Researcher: The target is a thioesterase from Streptomyces coelicoflavus.

Target sequence: MTGLPLFRSTVRPEWIDYNGHMSEAFYVLVFGHATDALMIGTGLDSGYRESTGCSLYTVESHIRFLRDVPEAAHLALRSRVLGAAARKARFVHEMYVVPGPESEPVPDAAPVATTELLAVHVDRQAGRAAEFPAAVRRRFTELTEPAPDWAGRSIAAVS

Starting nanobody: DVQLVESGGGLVQPGGSLRLSCAASGFTSSKSLEGWFRQAPGKEREFIGAILLKINIIFYAVSVKGRFTISRDNSKNTLYLQMNSLRPEDTAVYYCAAIIFDIEDGEPLKYWGQGTLVTVSS

Co-folded model of the target and the binder:
Amino acid sequence: MTGLPLFRSTVRPEWIDYNGHMSEAFYVLVFGHATDALMIGTGLDSGYRESTGCSLYTVESHIRFLRDVPEAAHLALRSRVLGAAARKARFVHEMYVVPGPESEPVPDAAPVATTELLAVHVDRQAGRAAEFPAAVRRRFTELTEPAPDWAGRSIAAVS
Amino acid sequence: DVQLVESGGGLVQPGGSLRLSCAASGFTSSKSLEGWFRQAPGKEREFIGAILLKINIIFYAVSVKGRFTISRDNSKNTLYLQMNSLRPEDTAVYYCAAIIFDIEDGEPLKYWGQGTLVTVSS
């Protein structure tokens, strides 16, 4: 109800590799744009950066590439906040291929890729972590939901 | 006025090396990607590699992995492409590109340089 809106993107021809599928770089680019959308939805927009000199910086991410993405695919990304502390936030993005640019994923759709992120609120001028303003932290708290069952995974050992 | 200016192209023999530079100016918004693309005569533009600036990770196309290296000098706002072990199939016009995304604009803004020609010929 109070969740973040879906982030939408359409795969460009130049994102396609020799095999006819989206290159890894552009999965990560689209996840980055979804993080920008999350930042806007939590009050961490360009005006915030200009007035405070602070921003949110990713310090860890774990990405799963689950299925290939074809040329011209329409993407919808669902963002979920998993928690926030004084200076950190944890969230995920789930990427779905959808039939049209305004379509939503069906309720039991499998994502084609996921990412889980730990991000730190940083004062750029001071060069160190800074506490979220109360309003921003309240917004993260309002958005926090239970972690999906795939969250918290480490990269599997090879066998 | 946003500008991307490539330099360093030229004629080189197979097995040789070249270093391309891309100087960026006039950008007022944060870039999400800076990268290199190339276009050989009669072919579609091909992704070579890019830096995803917010997370500082570099990706390479399979065709150039191990031979080409991307680096950036943040103080000069300049992107580099070091090309080693060049082959005739690397002959192309090489383009620097930058992507800016502002969700309020609705779509990524993509900027291209003018291109610099690399010819690999004996």

Modeller: Every structure and every shift in binding discussed here is a computed prediction, unconfirmed by measurement.

Researcher: Numbering sequentially along each chain, what does changing the binder's isoleucine 103 to glutamate do?

Modeller: Predicted affinity rises sharply, making this design the current lead. In CDR3, isoleucine rests against the target's Ala37 and Ile40. Glutamate keeps the Ile40 contact, reaches Asp45, hydrogen-bonds to the side chain and backbone of Ser46, and forms a salt bridge with Arg49. Satisfying these polar target groups probably explains the gain.

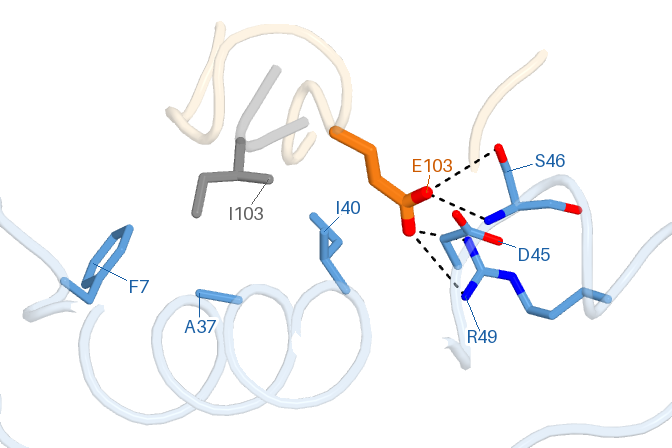
Isoleucine 103 to glutamate, with the old side chain gray, the new one orange, and target residues including Ile40, Ser46 and Arg49 blue. Dashes in these pictures mark polar contacts in a single prediction; the text goes by what most predictions agree on, which may be fewer bonds.

Researcher: What about leucine 33 to isoleucine, lysine 54 to arginine and isoleucine 99 to valine together?

Modeller: That design scores far below the current lead, with no reliable placement on the target. In the lead, CDR1's Leu33 meets target Phe26 and Leu29, CDR2's Lys54 pairs with target Asp36, and CDR3's Ile99 grazes target Leu29 and His33. This design alone cannot separate their effects.

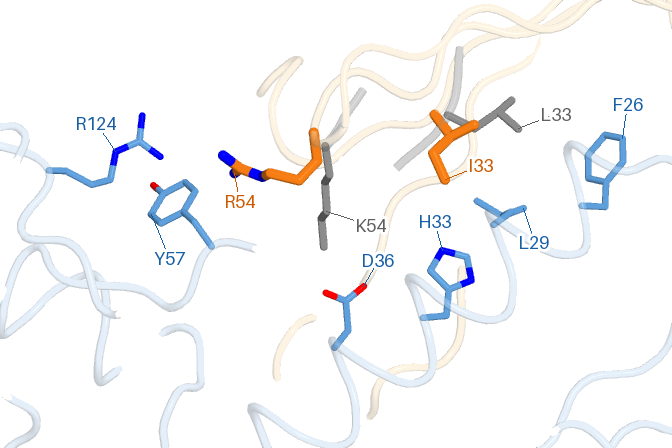
Lysine 54 to arginine and leucine 33 to isoleucine, overlaid on the earlier pose near target Phe26, Leu29 and Asp36.

Researcher: And serine 32 to aspartate, in CDR1?

Modeller: Predicted affinity falls. Both side chains hydrogen-bond to target His33, but aspartate brings a negative charge near target Asp36, so repulsion is the likely cost.

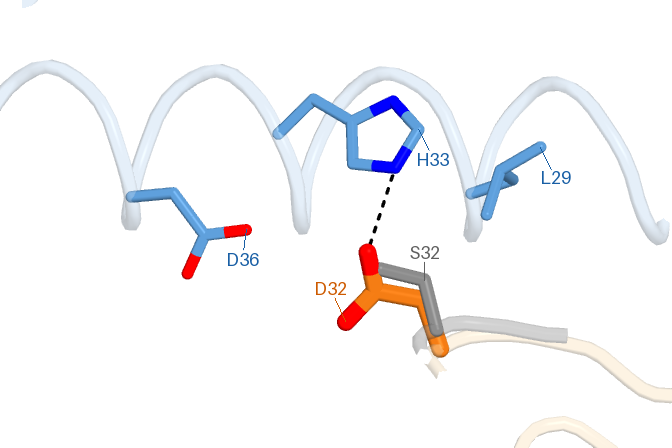
Serine 32 to aspartate beside target Leu29, His33 and Asp36.

Researcher: How does glutamate 103 to threonine fare?

Modeller: It scores far below the current lead, and its binding arrangement is uncertain. Short, neutral threonine cannot form the salt bridge to target Arg49 and may not reach Ser46.

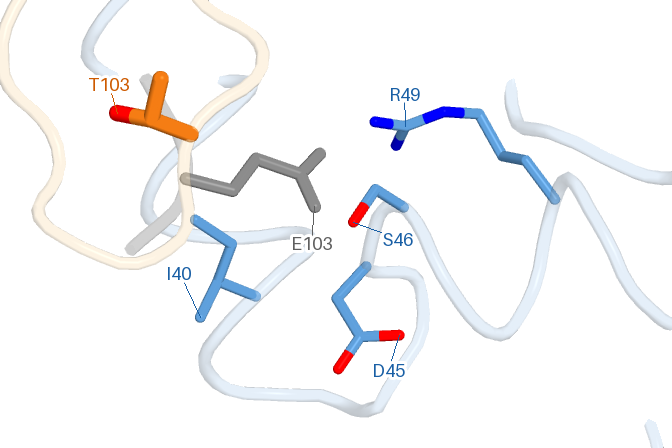
Glutamate 103 to threonine near target Ile40, Ser46 and Arg49.

Researcher: What does lysine 54 to arginine do alone?

Modeller: Predicted affinity falls steeply, and no convincing complex emerges. The charge is preserved, so perhaps arginine's broader tip fits poorly where lysine pairs with target Asp36. This change could account for the earlier triple design's fall, though that does not clear the other two.

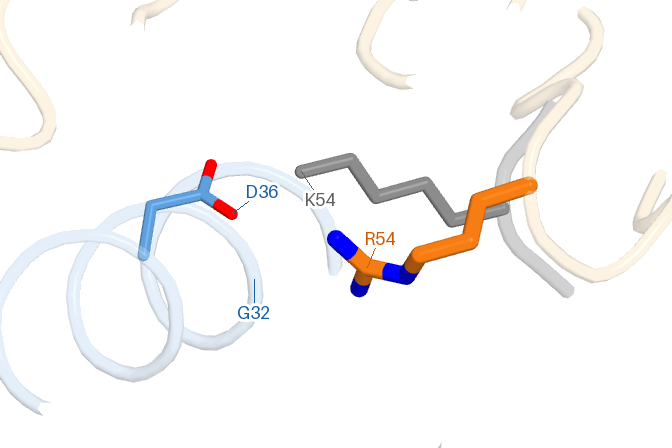
Lysine 54 to arginine, overlaid on the earlier pose beside target Gly32 and Asp36.

Researcher: Suppose we combine isoleucine 55 to leucine, aspartate 105 to serine and lysine 110 to glutamate?

Modeller: The design scores above the current lead, and all three changes carry forward. In CDR2, Ile55 only brushes target Val28, whereas leucine lies against the strand residues Thr58 and Ser61. CDR3 position 105 has no lasting contact either way. At 110, also in CDR3, lysine's salt bridge to target Glu14 gives way to one with Arg12 and a hydrogen bond to Trp15, although the new glutamate sits near Glu14's like charge. These contacts may help, but no single change can take the credit.

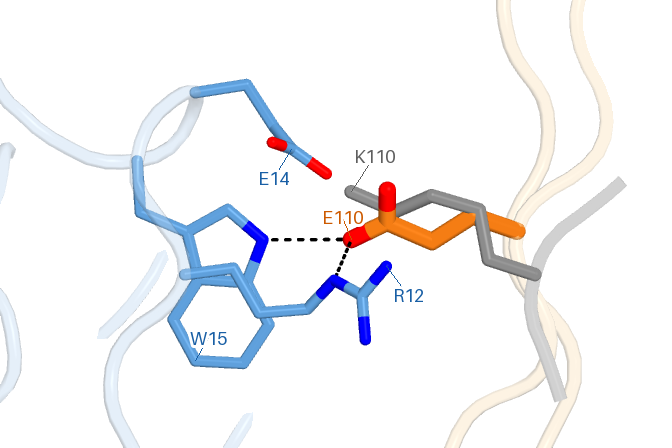
Lysine 110 to glutamate among target Arg12, Glu14 and Trp15.

Researcher: What about isoleucine 99 to valine by itself?

Modeller: Predicted affinity holds about level, and isoleucine stays. Both side chains touch target Leu29, suggesting the extra carbon adds little.

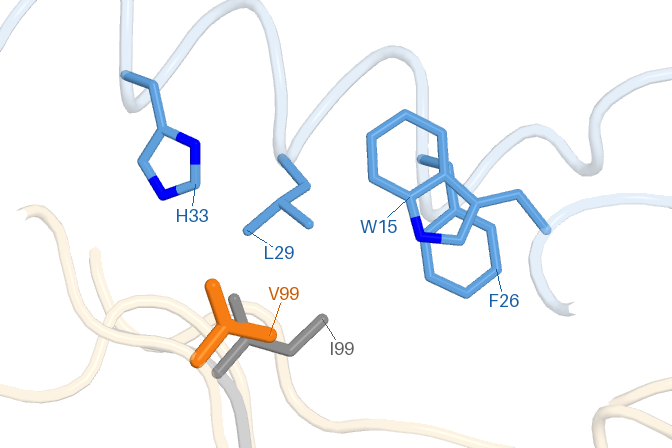
Isoleucine 99 to valine near target Phe26, Leu29 and His33.

Researcher: And serine 32 to leucine, phenylalanine 101 to leucine and glutamate 103 to tyrosine?

Modeller: Together they score far below the current lead, without a dependable bound structure. They remove Ser32's hydrogen bond to target His33, the CDR3 aromatic ring lying against target Phe7, His33 and Asp36, and Glu103's salt bridge to target Arg49. Any of these losses could contribute.

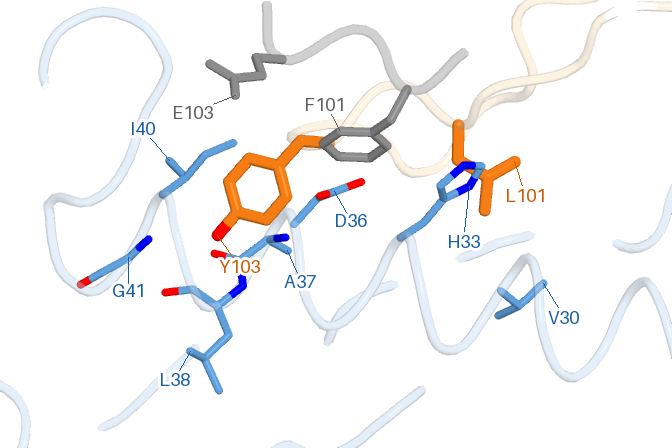
Glutamate 103 to tyrosine and phenylalanine 101 to leucine, overlaid on the earlier pose near target His33, Asp36 and Ile40.

Researcher: What happens with lysine 54 to glutamate, phenylalanine 59 to lysine and isoleucine 100 to histidine?

Modeller: Predicted affinity falls. Position 54 trades attraction to target Asp36 for likely repulsion. In CDR2, Phe59 covers target Glu24, Ala25 and Val28; lysine gains a salt bridge to Glu24 but loses Val28. CDR3 position 100 loses a faint contact with target His33. The charge reversal is a plausible cause, though it is not isolated.

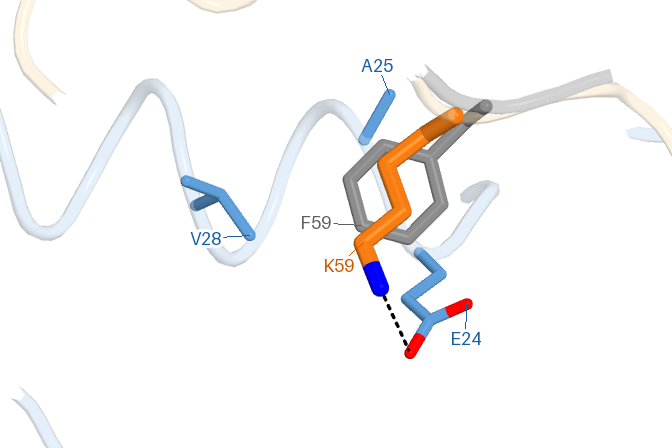
Phenylalanine 59 to lysine beside target Glu24, Ala25 and Val28.

Researcher: How about phenylalanine 59 to valine?

Modeller: It scores about even with the current lead, which keeps phenylalanine. Valine still meets target Glu24 and Ala25, while the binder's Leu55 and Ile57 take over contact with target Val28, possibly compensating for the missing ring.

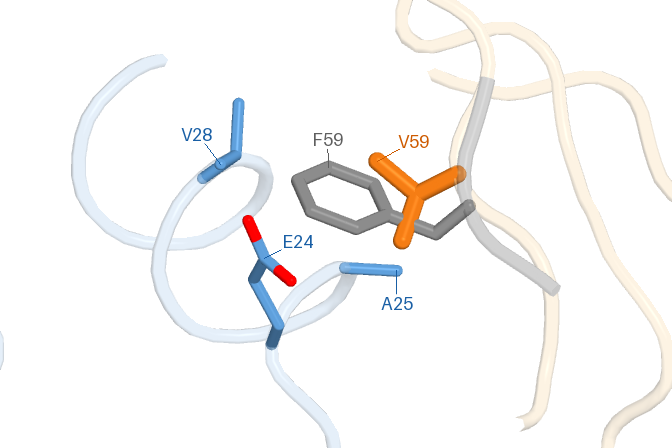
Phenylalanine 59 to valine beside target Glu24, Ala25 and Val28.

Researcher: What does glutamate 103 to arginine do?

Modeller: Predicted affinity falls a long way. Arginine finds a salt bridge with target Asp36, but loses the hydrogen bonds to Ser46 and puts positive charge beside Arg49. That patch of the target appears to prefer an acid.

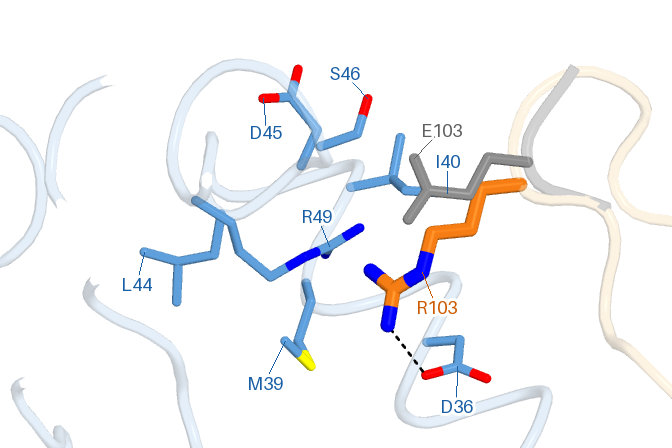
Glutamate 103 to arginine near target Asp36, Ser46 and Arg49.

Researcher: And glutamate 110 to aspartate?

Modeller: Predicted affinity is essentially unchanged, so glutamate remains. The shorter acid keeps the salt bridge to target Arg12, while losing both the hydrogen bond to Trp15 and the closeness to negatively charged Glu14. Those effects may offset each other.

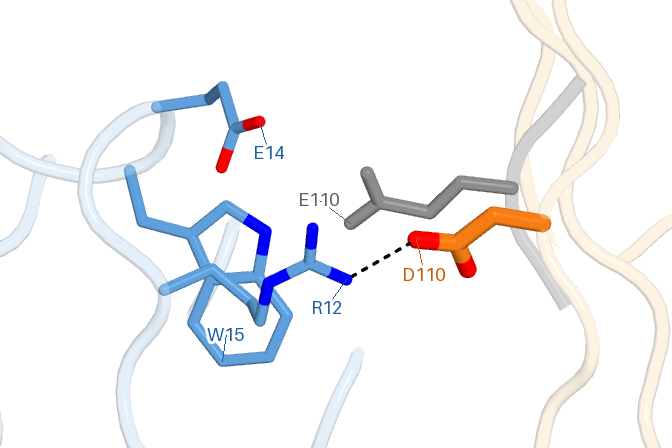
Glutamate 110 to aspartate with target Arg12, Glu14 and Trp15.

Researcher: What about leucine 53 to tryptophan, in CDR2?

Modeller: This design scores above the current lead and replaces it. Neither side chain steadily touches the target. Elsewhere, binder Leu55 gains contact with target Val28, while binder Phe47 and Leu52 lose target Ser23 and Ala25, respectively. These contacts do not clearly explain the gain.

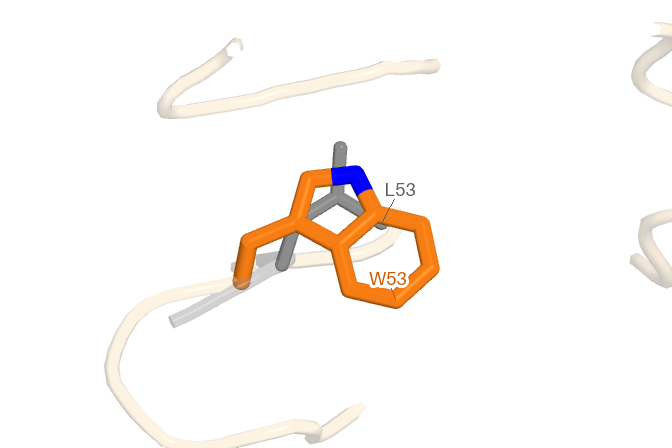
Leucine 53 to tryptophan, with no target residue close enough to draw.

Researcher: How do serine 32 to tyrosine, leucine 55 to isoleucine and phenylalanine 101 to tyrosine fare?

Modeller: Predicted affinity falls heavily. Binder Tyr32 hydrogen-bonds to the backbone of target Val28 and Gly32 instead of to His33. Ile55 loses target Thr58 and Ser61, and Tyr101 exchanges target Phe7 for Ile40. Binder Pro108 also loses its backbone hydrogen bond to target Arg12, while new framework contacts appear. The added bulk may shift the whole binder.

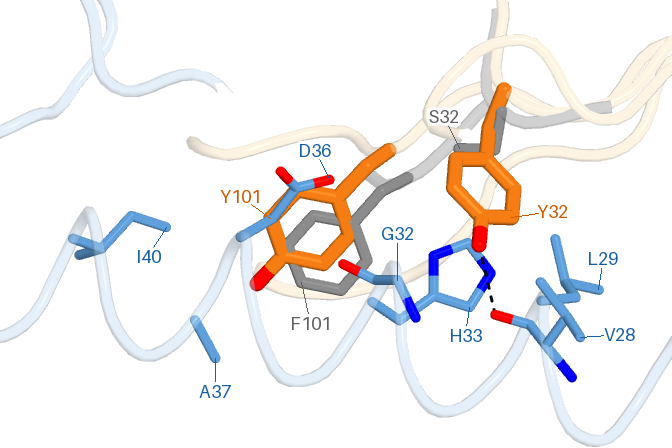
Phenylalanine 101 to tyrosine and serine 32 to tyrosine near target Val28, Gly32, His33 and Ile40.

Researcher: And leucine 55 to isoleucine alone?

Modeller: It scores level with the current lead, and leucine stays. Isoleucine keeps target Val28 and Thr58, losing only Ser61. That points to one or both tyrosines as the cause of the previous fall.

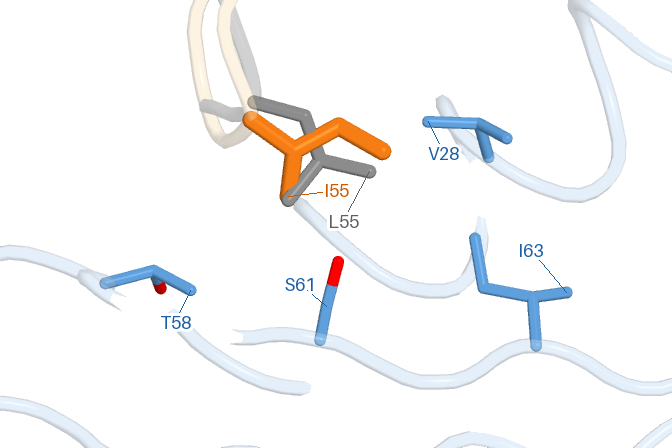
Leucine 55 to isoleucine near target Val28, Thr58 and Ser61.

Researcher: What about serine 32 to alanine, leucine 33 to valine and proline 108 to arginine?

Modeller: The design scores far below the current lead and cannot be placed with confidence. Alanine lacks the hydroxyl that bonds to target His33, and valine has less reach toward target Phe26 and Leu29. In CDR3, arginine replaces a rigid proline nestled against target Arg12 and Trp15, and might repel Arg12. Their separate costs are unknown.

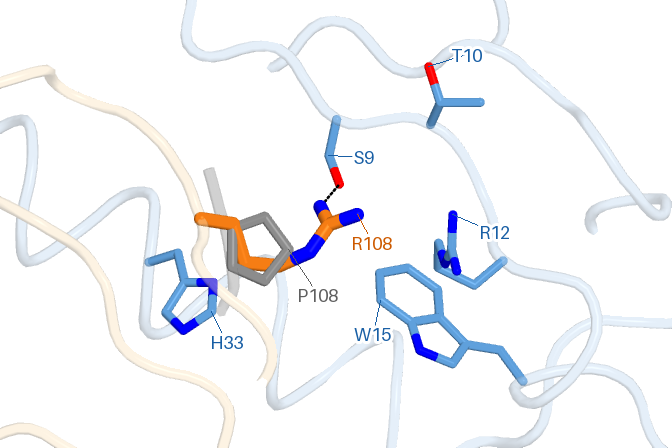
Proline 108 to arginine near target Arg12, Trp15 and His33.

Researcher: Which design is best overall?

Modeller: The one carrying leucine 53 to tryptophan, isoleucine 55 to leucine, isoleucine 103 to glutamate, aspartate 105 to serine and lysine 110 to glutamate. Its predicted affinity is far above the start's, and its interface is modelled with confidence.

Final sequence: DVQLVESGGGLVQPGGSLRLSCAASGFTSSKSLEGWFRQAPGKEREFIGAILWKLNIIFYAVSVKGRFTISRDNSKNTLYLQMNSLRPEDTAVYYCAAIIFDEESGEPLEYWGQGTLVTVSS

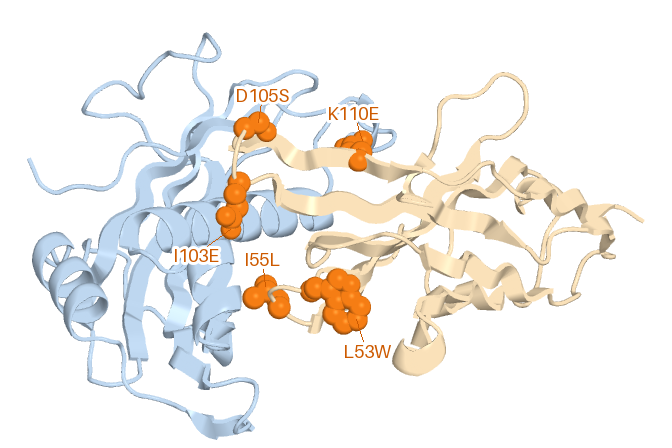
The final complex, with the target pale blue, the binder pale orange, and side chains that differ from the start as orange spheres.

Researcher: What does this target want from a binder?

Modeller: The predictions most clearly favor glutamate at 103, facing target Ser46 and Arg49, and lysine at 54, facing target Asp36. They also favor serine at 32 against target His33, and accept either acid at 110 beside target Arg12. Tryptophan is favored at 53, for unclear reasons.

The binder's Leu33, Leu52 and framework Phe37 and Phe47 cover the target's hydrophobic helical patch of Ala25, Phe26, Val28 and Leu29. Binder Phe101 meets target Phe7 and His33, and Pro108 meets target Arg12 and Trp15, though none of these binder residues is varied alone. Positions 55, 59 and 99 each tolerate another hydrophobic side chain.

The predictions argue against arginine at 54, aspartate at 32, and isoleucine, threonine or arginine at 103. More tentatively, since the changes come in combinations, they disfavor an acid at 54 and bulky side chains at 32.